Scientist: One phenylalanine stands out on this target, the small ubiquitin-related modifier: a lone aromatic on a strand, with basic side chains around it. Cells attach this small protein to other proteins as a regulatory tag. Here is its sequence, then the starting nanobody, each numbered straight along the chain.

Target: MGDEKKSNETEHINLKVLGQDNAVVQFKIKKHTPLRKLMGAYCERAGLSMQVVRFRFDGTPINETDTPTSLGMEEGDTIEVYQQQTGGYC

Starting nanobody: QVQLQESGGGLVQAGGSLRLSCAASGRTSSIIMMAWFRQTPGKEREFVAAIILEDDIELYADSVKGRLTISRGNAKNTVSLQMNVLKPDDTAVYYCAATDSKSLYGYQYWGQGTQVTVSS

Predicted structure:
């Protein structure tokens, strides 16, 4: 078995990010990593601007400084991405 | 100003494994993310996996869950894709891509691709 248990507090968590097209991206990040980094990486992968999308967990907007730990996320939890209406706005 | 070189492709039987590698050269200090995409003839390129070099954040397409693993290589600005339990559907040209810190979107640098063929 021999799993790595040395740094459970800093261990990684696997999260899903569900996009508008029903595509799922799996993320592996540390439990204390600010979720703004996950949001940025998602946008870079997709070629999207952070200004046109919003990220929610359990219907609640995710703040830049939230972490998987601060939001009580568990292995396999899902973050939802919604497109913000941007017509006519800069 | 950034060149990406893939290696490790080849022919493998279903259930087998391959390890792809991508090395970045040139003005690599501005690279923030490296990724793997794959493409079969007649289809759009499909995202496979990516890693944020500074933050050790890994991203994966759902279709490769648990079978493909991206990691940093031993050399600076080198990434690997460990491919396990390969299926014929994994047959594709695999491209390494990189995102520059000066760009807000997308991938600006692409390798020439390496063929992976999975036979049954």
């Amino acid at each position: 078995m021999g799993d790595e248990k040395k740094s459970n507090e800093t261990e990684h968590i696997n999260l899903k990010v569900l996009g508008q097209d029903n595509a799922v991206v799996q993320f592996k990040i540390k439990k204390h990593t600010p979720l703004r980094k996950l949001m940025g990486a998602y946008c870079e992968r997709a070629g999207l601007s952070m200004q046109v999308v919003r990220f929610r967990f359990d219907g609640t907007p995710i703040n830049e400084t939230d972490t998987p730990t601060s939001l009580g996320m568990e292995e396999g939890d899902t973050i939802e991405v919604y497109q913000q209406q941007t017509g006519g706005y800069c | 100003q950034v060149q990406l070189q893939e290696s490790g492709g080849g022919l493998v039987q279903a259930g087998g494994s391959l390890r792809l590698s991508c090395a970045a050269s040139g003005r690599t200090s501005s690279i923030i993310m490296m990724a793997w995409f794959r493409q079969t003839p007649g289809k759009e390129r499909e995202f496979v996996a990516a890693i944020i070099l500074e933050d050790d954040i890994e991203l994966y397409a759902d279709s490769v869950k648990g079978r493909l693993t991206i990691s940093r290589g031993n050399a600076k600005n080198t990434v690997s894709l460990q491919m396990n339990v390969l299926k014929p559907d994994d047959t594709a040209v695999y491209y390494c891509a990189a995102t520059d810190s000066k760009s807000l979107y997308g991938y600006q640098y692409w390798g020439q691709g390496t063929q992976v063929t999975v036979s049954s």

How does the nanobody meet that phenylalanine?

Colleague: Through its second CDR loop. The binder's Ile57 and Leu59 both rest against target Phe27. Ile57 also reaches Ile29 and Lys37, while Leu59 reaches Val25, Ala41 and Arg45. Binder Asp55 forms a salt bridge with target Lys37, and the backbones of Glu58, Tyr60 and Asp62 hydrogen-bond to the strand at Lys28, Gln26 and Val24. Structures and rankings alike are computed estimates of interface quality; no experiment stands behind them.

Scientist: The first candidate is D55S + I57P + S103L. Asp55 holds Lys37, Ile57 covers Phe27, Ile29 and Lys37, and Ser103, in CDR3, only grazes Glu44. What happens?

Colleague: It comes out far behind in the prediction, so the start remains the current lead. The model no longer settles on a trustworthy pose. Losing the negative charge opposite Lys37 probably hurts, though the three substitutions can't be separated.

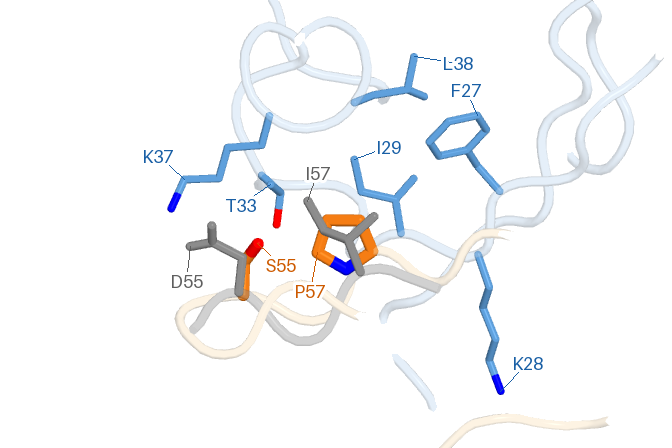
Close-up of I57P + D55S near target Phe27, Ile29 and Lys37, with the old side chains gray, the new ones orange and the target's residues blue. These views use one predicted model apiece and draw its polar contacts as dashes; some don't hold up in repeat predictions, and the text doesn't count them.

Scientist: Now I57W + Y105H. Ile57 is in its original place again, and Tyr105, in CDR3, lies against target Leu48 and Ser49 with a hydrogen bond to Ser49.

Colleague: The predicted effect is strongly negative, and the lead stays. Again no reliable pose emerges, so there are no new contacts to read. Tryptophan is much larger than isoleucine and may not fit beside Phe27, but the histidine could share the blame.

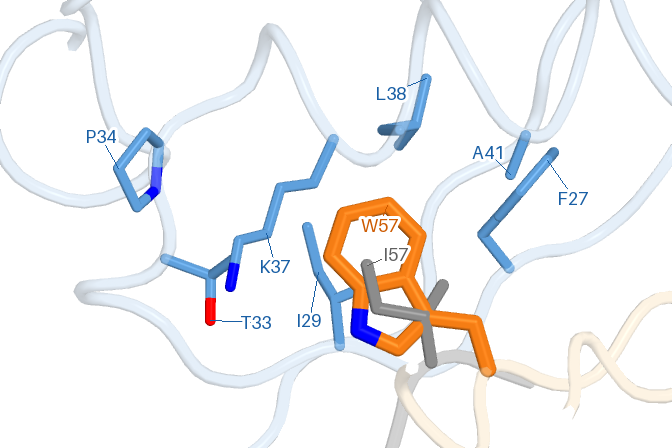
Close-up of I57W, with target Phe27, Ile29, Lys37 and Ala41 among the residues drawn.

Scientist: What about Y105I + Y107F? Tyr105 has the contacts just described, and Tyr107 lightly touches Glu44 and Arg45.

Colleague: This candidate comes out ahead in the prediction and becomes the current lead. Ile105 now sits against Gly47, without the hydrogen bond to Ser49, and Phe107 keeps the same light touch. On paper that is a loss of contacts, so they don't explain the gain.

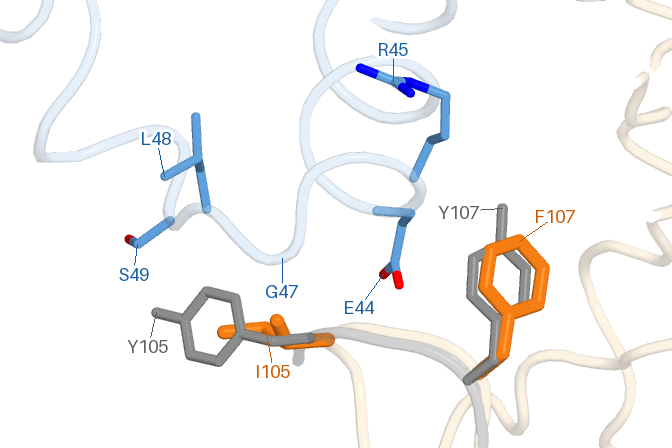
Close-up of Y105I + Y107F, with target Glu44, Arg45, Gly47, Leu48 and Ser49 drawn.

Scientist: On that lead, S30G + M33I. Both are in CDR1: Ser30 has no steady contact, while Met33 covers Ala41 and Glu44.

Colleague: The two designs are level, so the lead is unchanged. Ile33 loses both contacts, but the binder's Leu104 moves onto Ala41 and Glu44, and Asp56 onto Lys30. Ile52 and Leu59 let go of Ala41, and Ile105 of Gly47. Leu104 probably makes up for the missing methionine.

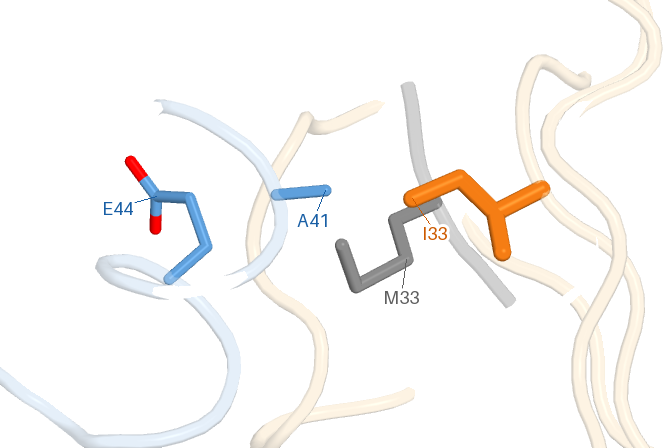
Close-up of M33I, with target Ala41 and Glu44 drawn.

Scientist: Then I32F + I57A + E58M. Ile32 brushes Glu44, Ile57 covers Phe27, Ile29 and Lys37, and Glu58 lies along Lys28, paired backbone to backbone.

Colleague: It falls far behind in the prediction, and the lead holds. Phe32 gains a firmer contact with Glu44, and Met58 keeps everything Glu58 had. Binder Ile52 and Glu54 even pick up Lys37, the latter through a salt bridge. Ala57, however, reaches only Ile29. It is probably too small to cover Phe27, though the trio is tested only together.

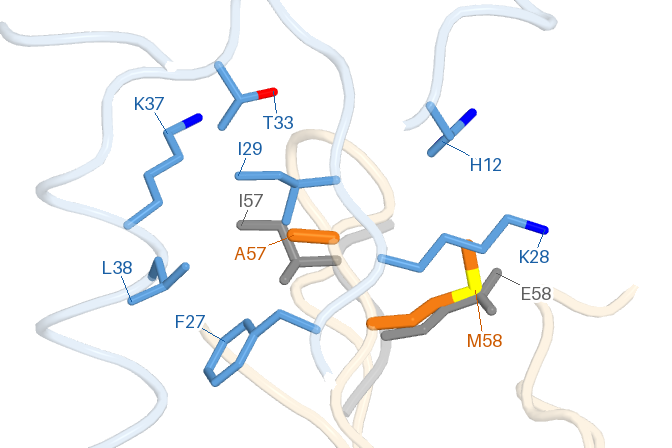
Close-up of I57A + E58M, with target Phe27, Lys28, Ile29 and Lys37 among the residues drawn.

Scientist: T99V + F107R moves back to CDR3. Thr99 grazes Glu44, and Phe107 grazes Glu44 and Arg45.

Colleague: No real difference is predicted, so the lead carries on. Val99 grazes Glu44 as before and Arg107 touches nothing steadily, while Asp62 gains a backbone pairing with Val24. Phe107 contributes so little contact that losing it probably costs little.

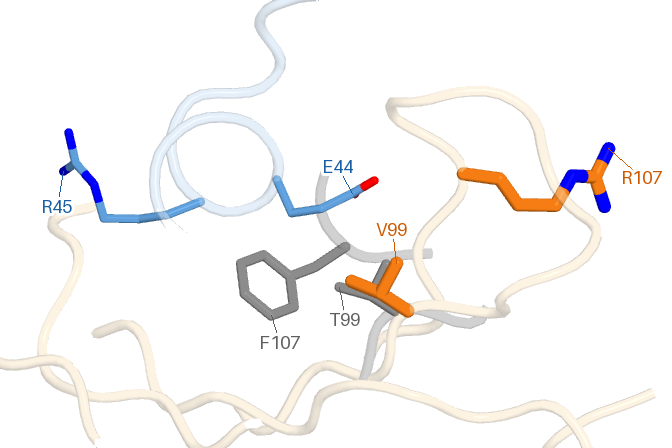
Close-up of T99V + F107R, with target Glu44 and Arg45 drawn.

Scientist: Next, S103D + G106N. Ser103 has no steady contact in this lead, and Gly106 pairs with Glu44, backbone to backbone.

Colleague: The predicted effect is negative, and the lead is kept. The backbones of Asn106 and Ile105 both hydrogen-bond to Glu44, and Leu104 leans on it, but Ile52 leaves Ala41 and Ile105 leaves Gly47. Asp103 adds a negative charge in the neighborhood of acidic Glu44, which may be unfavorable.

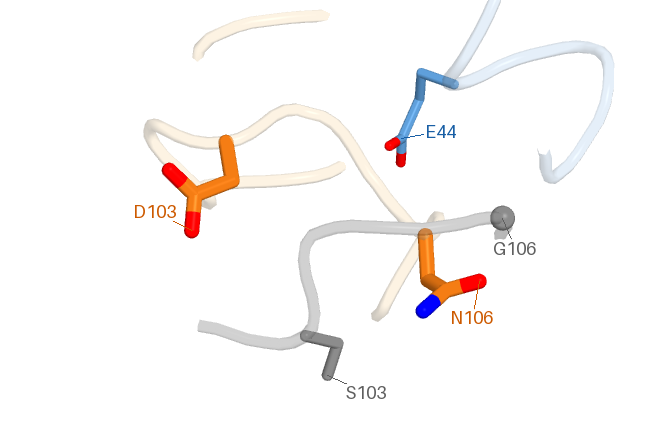
Close-up of G106N + S103D, with target Glu44 drawn.

Scientist: How about I57F + L59F + F107Y? That alters both residues that cover Phe27, plus the light contact at 107.

Colleague: It lands far behind in the prediction, leaving the lead in place. The pose can't be trusted, so no contacts replace the old ones. Two bulky rings in place of slimmer aliphatic side chains may overfill the site, but nothing here isolates either one.

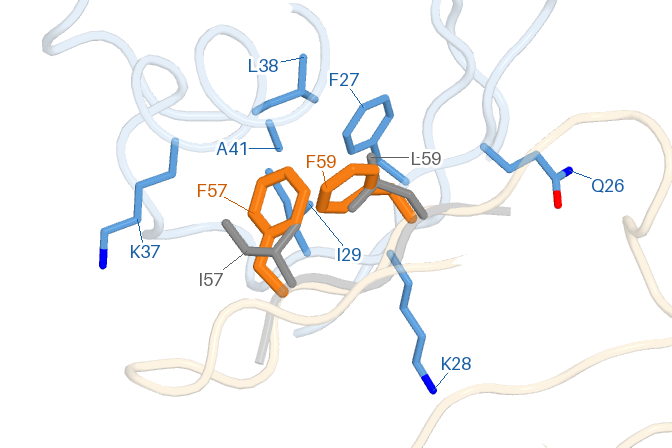
Close-up of I57F + L59F, with target Phe27, Ile29, Lys37 and Ala41 among the residues drawn.

Scientist: And I32L + M33I + K102H? Ile32 touches Glu44 lightly, Met33 covers Ala41 and Glu44, and Lys102 has no steady contact.

Colleague: It is a tie, so nothing is carried forward. Leu32 and Ile33 have no steady contact, and His102 grazes Glu44. Asp56 hydrogen-bonds to His12 and meets Lys30, and Leu104 takes up Ala41, while Ile52 gives up Ala41 and Ile105 gives up Gly47. Gains and losses seem to cancel.

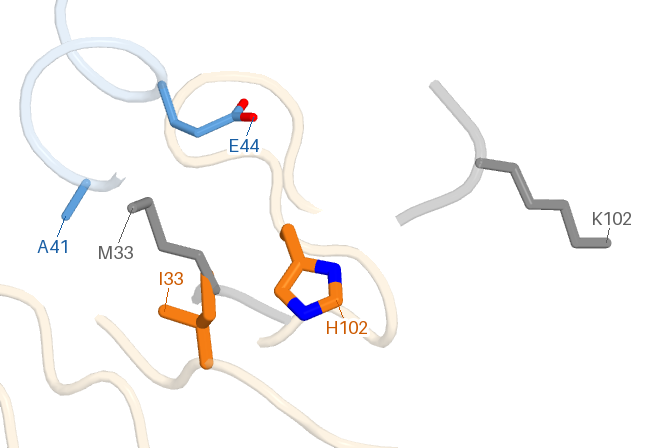
Close-up of M33I + K102H, with target Ala41 and Glu44 drawn.

Scientist: I57V + G106D looks milder at 57, since valine is only slightly shorter than isoleucine. Gly106 still has its backbone pairing with Glu44.

Colleague: The predicted effect is strongly negative, and the lead stands. No dependable pose remains. Asp106 would bring a negative charge close to Glu44, a plausible cause, but the shorter Val57 can't be ruled out.

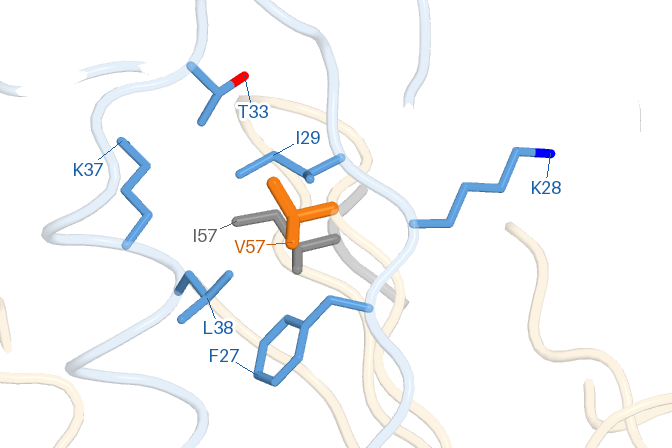
Close-up of I57V, with target Phe27, Ile29 and Lys37 among the residues drawn.

Scientist: M33V + L59F, then. Met33 covers Ala41 and Glu44; Leu59 touches Val25, Phe27, Ala41 and Arg45.

Colleague: This one comes out behind in the prediction, so the lead remains. The pose shifts. Val33 has no steady contact, and Phe59 keeps all its partners but Ala41, which Ile52 loses too. Leu104 gains Glu44. The larger ring probably sits less well near Ala41, though Val33 may contribute.

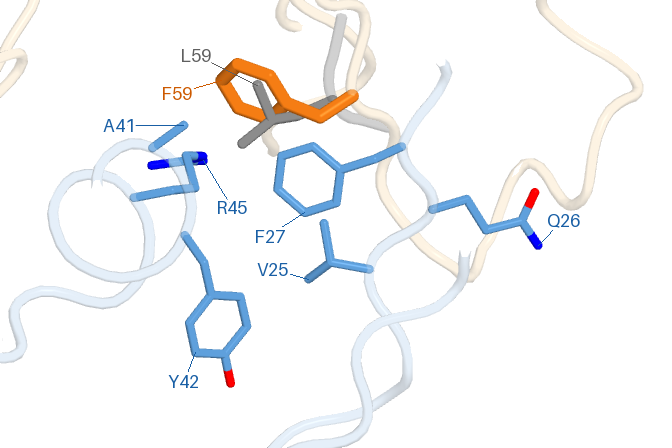
Close-up of L59F, with target Val25, Phe27, Ala41 and Arg45 among the residues drawn.

Scientist: M33L + I105T pairs that same methionine with Ile105, which rests on Gly47.

Colleague: Behind again in the prediction, and the lead is retained. Leu33 just grazes Glu44. Thr105 leaves Gly47, though its backbone hydrogen-bonds to Glu44. Threonine is more polar than isoleucine and probably gives a weaker greasy contact, but the pair is not separated.

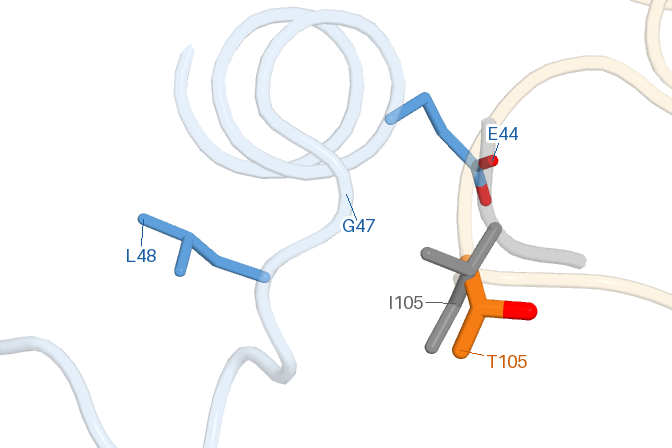
Close-up of I105T, with target Glu44, Gly47 and Leu48 drawn.

Scientist: E54K + T99N: Glu54, in CDR2, has no steady contact, and Thr99 grazes Glu44.

Colleague: Neither design pulls away, so the lead is the same. Lys54 still touches nothing steadily. Asn99 hydrogen-bonds to Glu44, while Met33 loses its contact there. One probably offsets the other.

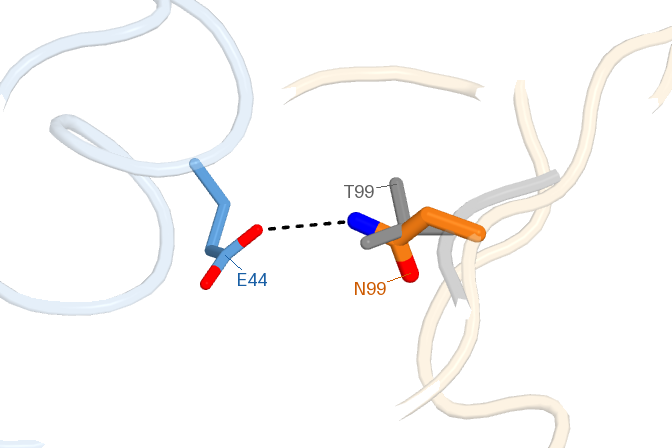
Close-up of T99N, with target Glu44 drawn.

Scientist: Now three in CDR3: T99N + K102H + G106N. Thr99 grazes Glu44, Lys102 is free, and Gly106 pairs with Glu44 through its backbone.

Colleague: The predicted effect is positive, and this candidate is the new current lead. Asn99 and Asn106 have no steady contact, and His102 grazes Glu44. Elsewhere, Asp56 hydrogen-bonds to His12 and meets Lys30, and Leu104 reaches Ala41. Met33 leaves Glu44, Ile52 leaves Ala41, and Ile105 leaves Gly47. An acid among basic residues makes sense, but the tied candidate with K102H made the same gains, so contacts alone don't account for the result.

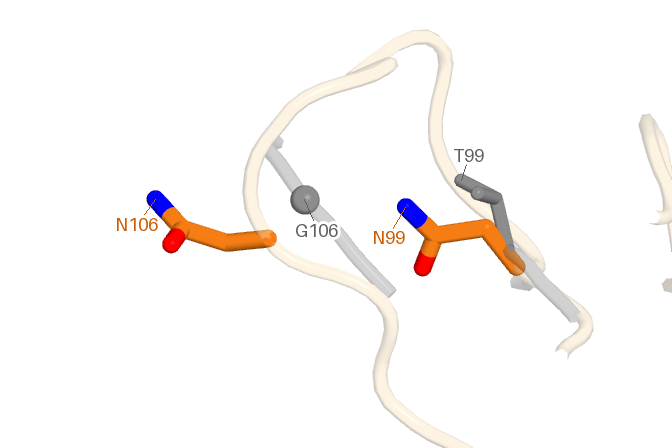
Close-up of G106N + T99N, with the old binder laid onto the new pose and no target residue close enough to be drawn.

Scientist: On this lead, M33I + S101T. Neither Met33 nor Ser101 now has a steady contact.

Colleague: It comes out ahead in the prediction and takes over as the current lead. Ile33 and Thr101 don't touch the target steadily either, so the contacts offer no explanation.

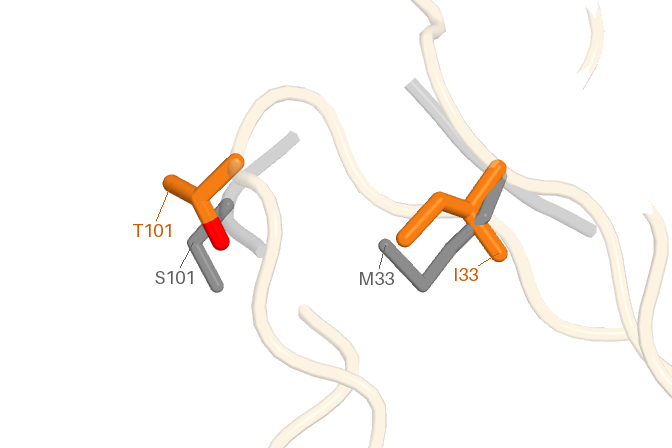
Close-up of M33I + S101T, with no target residue close enough to be drawn.

Scientist: D56N + I105L? Asp56 lies against Lys30, and Ile105 now rests on Arg45.

Colleague: The prediction calls it even, and the lead stays. Asn56 drops Lys30 for a faint touch on Lys28, while Leu105 keeps Arg45. Leucine and isoleucine are similar in size and greasiness, which probably explains why 105 accepts the swap.

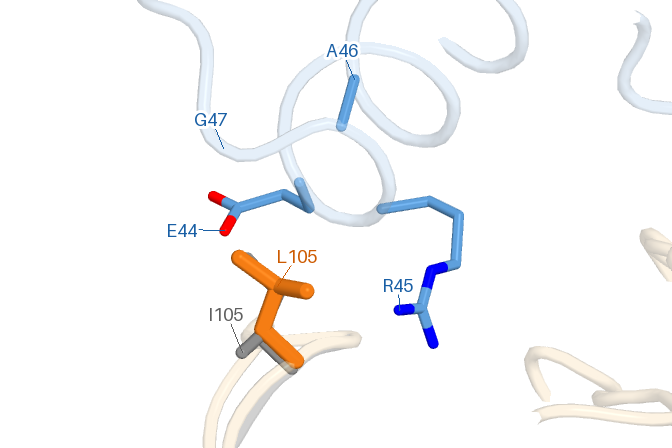
Close-up of I105L, with target Glu44, Arg45, Ala46 and Gly47 drawn.

Scientist: L59V + S103Q: Leu59 touches Val25, Phe27 and Arg45 in this lead, and Ser103 grazes Glu44.

Colleague: It ranks behind in the prediction, so the lead is kept. Val59 holds on to Phe27 alone, and Gln103 grazes Glu44 as serine did. Valine is shorter, and probably can't reach all of leucine's partners.

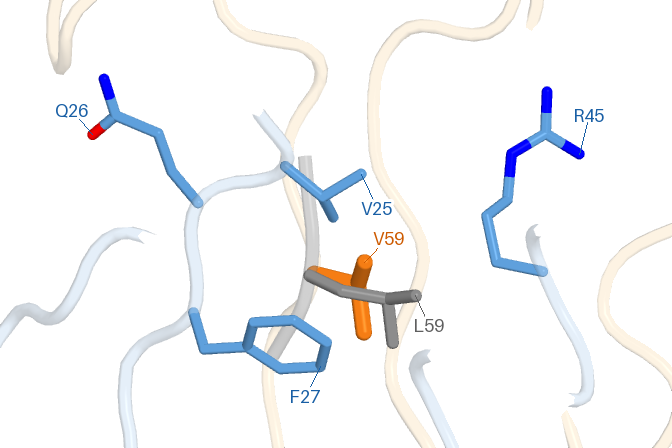
Close-up of L59V, with target Val25, Gln26, Phe27 and Arg45 drawn.

Scientist: And I52F + L59V? Ile52, in CDR2, grazes Ala41, and Leu59 is as before.

Colleague: Far behind in the prediction; the lead is unchanged. Phe52 gains Ala41, but Val59 again keeps only Phe27, and Leu104 loses both Ala41 and its backbone hydrogen bond to Arg45. The bulky Phe52 may be crowding Leu104 out.

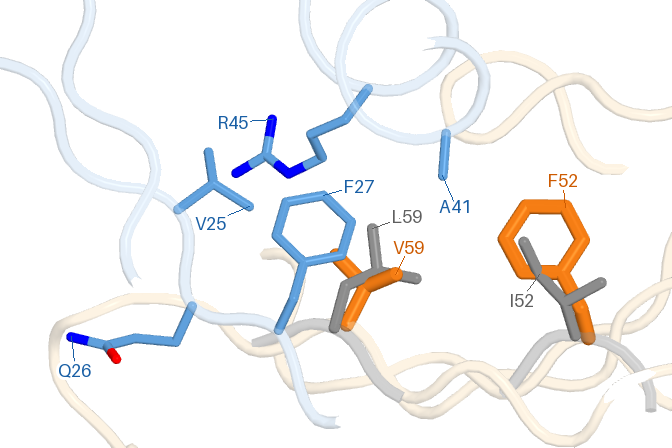
Close-up of L59V + I52F, with target Val25, Phe27, Ala41 and Arg45 among the residues drawn.

Scientist: So which design finishes on top, and what does it carry?

Colleague: The one from M33I + S101T, which also holds Y105I + Y107F and T99N + K102H + G106N. It comes out far ahead of the start in the prediction.

Final design: QVQLQESGGGLVQAGGSLRLSCAASGRTSSIIIMAWFRQTPGKEREFVAAIILEDDIELYADSVKGRLTISRGNAKNTVSLQMNVLKPDDTAVYYCAANDTHSLINFQYWGQGTQVTVSS

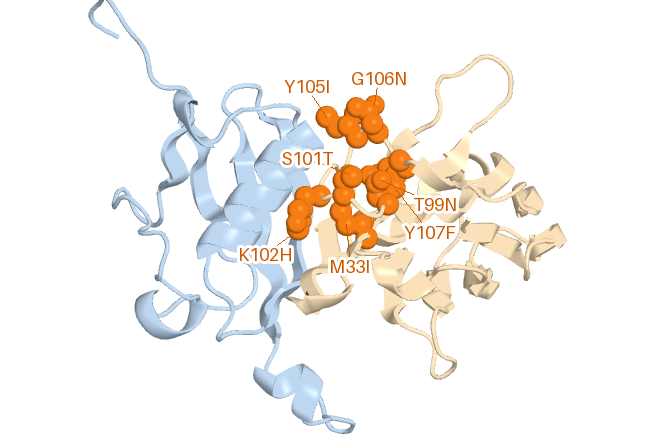
The whole final complex, with the target pale blue, the binder pale orange and the side chains that differ from the start as orange spheres.

Scientist: What does this target want from a binder, then?

Colleague: The predictions favor a greasy core around Phe27, with acids facing the lysines. At 57 they favor isoleucine: proline, tryptophan, alanine, phenylalanine and valine all fall far behind, though always alongside other substitutions. At 59 they favor leucine, since candidates with valine or phenylalanine rank lower, again in company.

Scientist: And around that core?

Colleague: Asp55 suits Lys37, and its one replacement sits in a failed trio. Asp56 lies near Lys30, but asparagine does as well there in company. Backbone pairing at 58 and 60 follows the target strand, and Asp62 hydrogen-bonds to Gln26. Leu104, never substituted, covers Ala41, Glu44 and Arg45. At 105, isoleucine or leucine looks suitable, and threonine less so.

Scientist: What should a designer avoid?

Colleague: Bulk at 52 and 57, and probably new acids at 103 or 106, near Glu44, though each of these was tested only in combination. Positions 33 and 107 look more forgiving. The gains that came with CDR3 changes and M33I + S101T are only partly explained by contacts, so they are better treated as leads to test than as rules.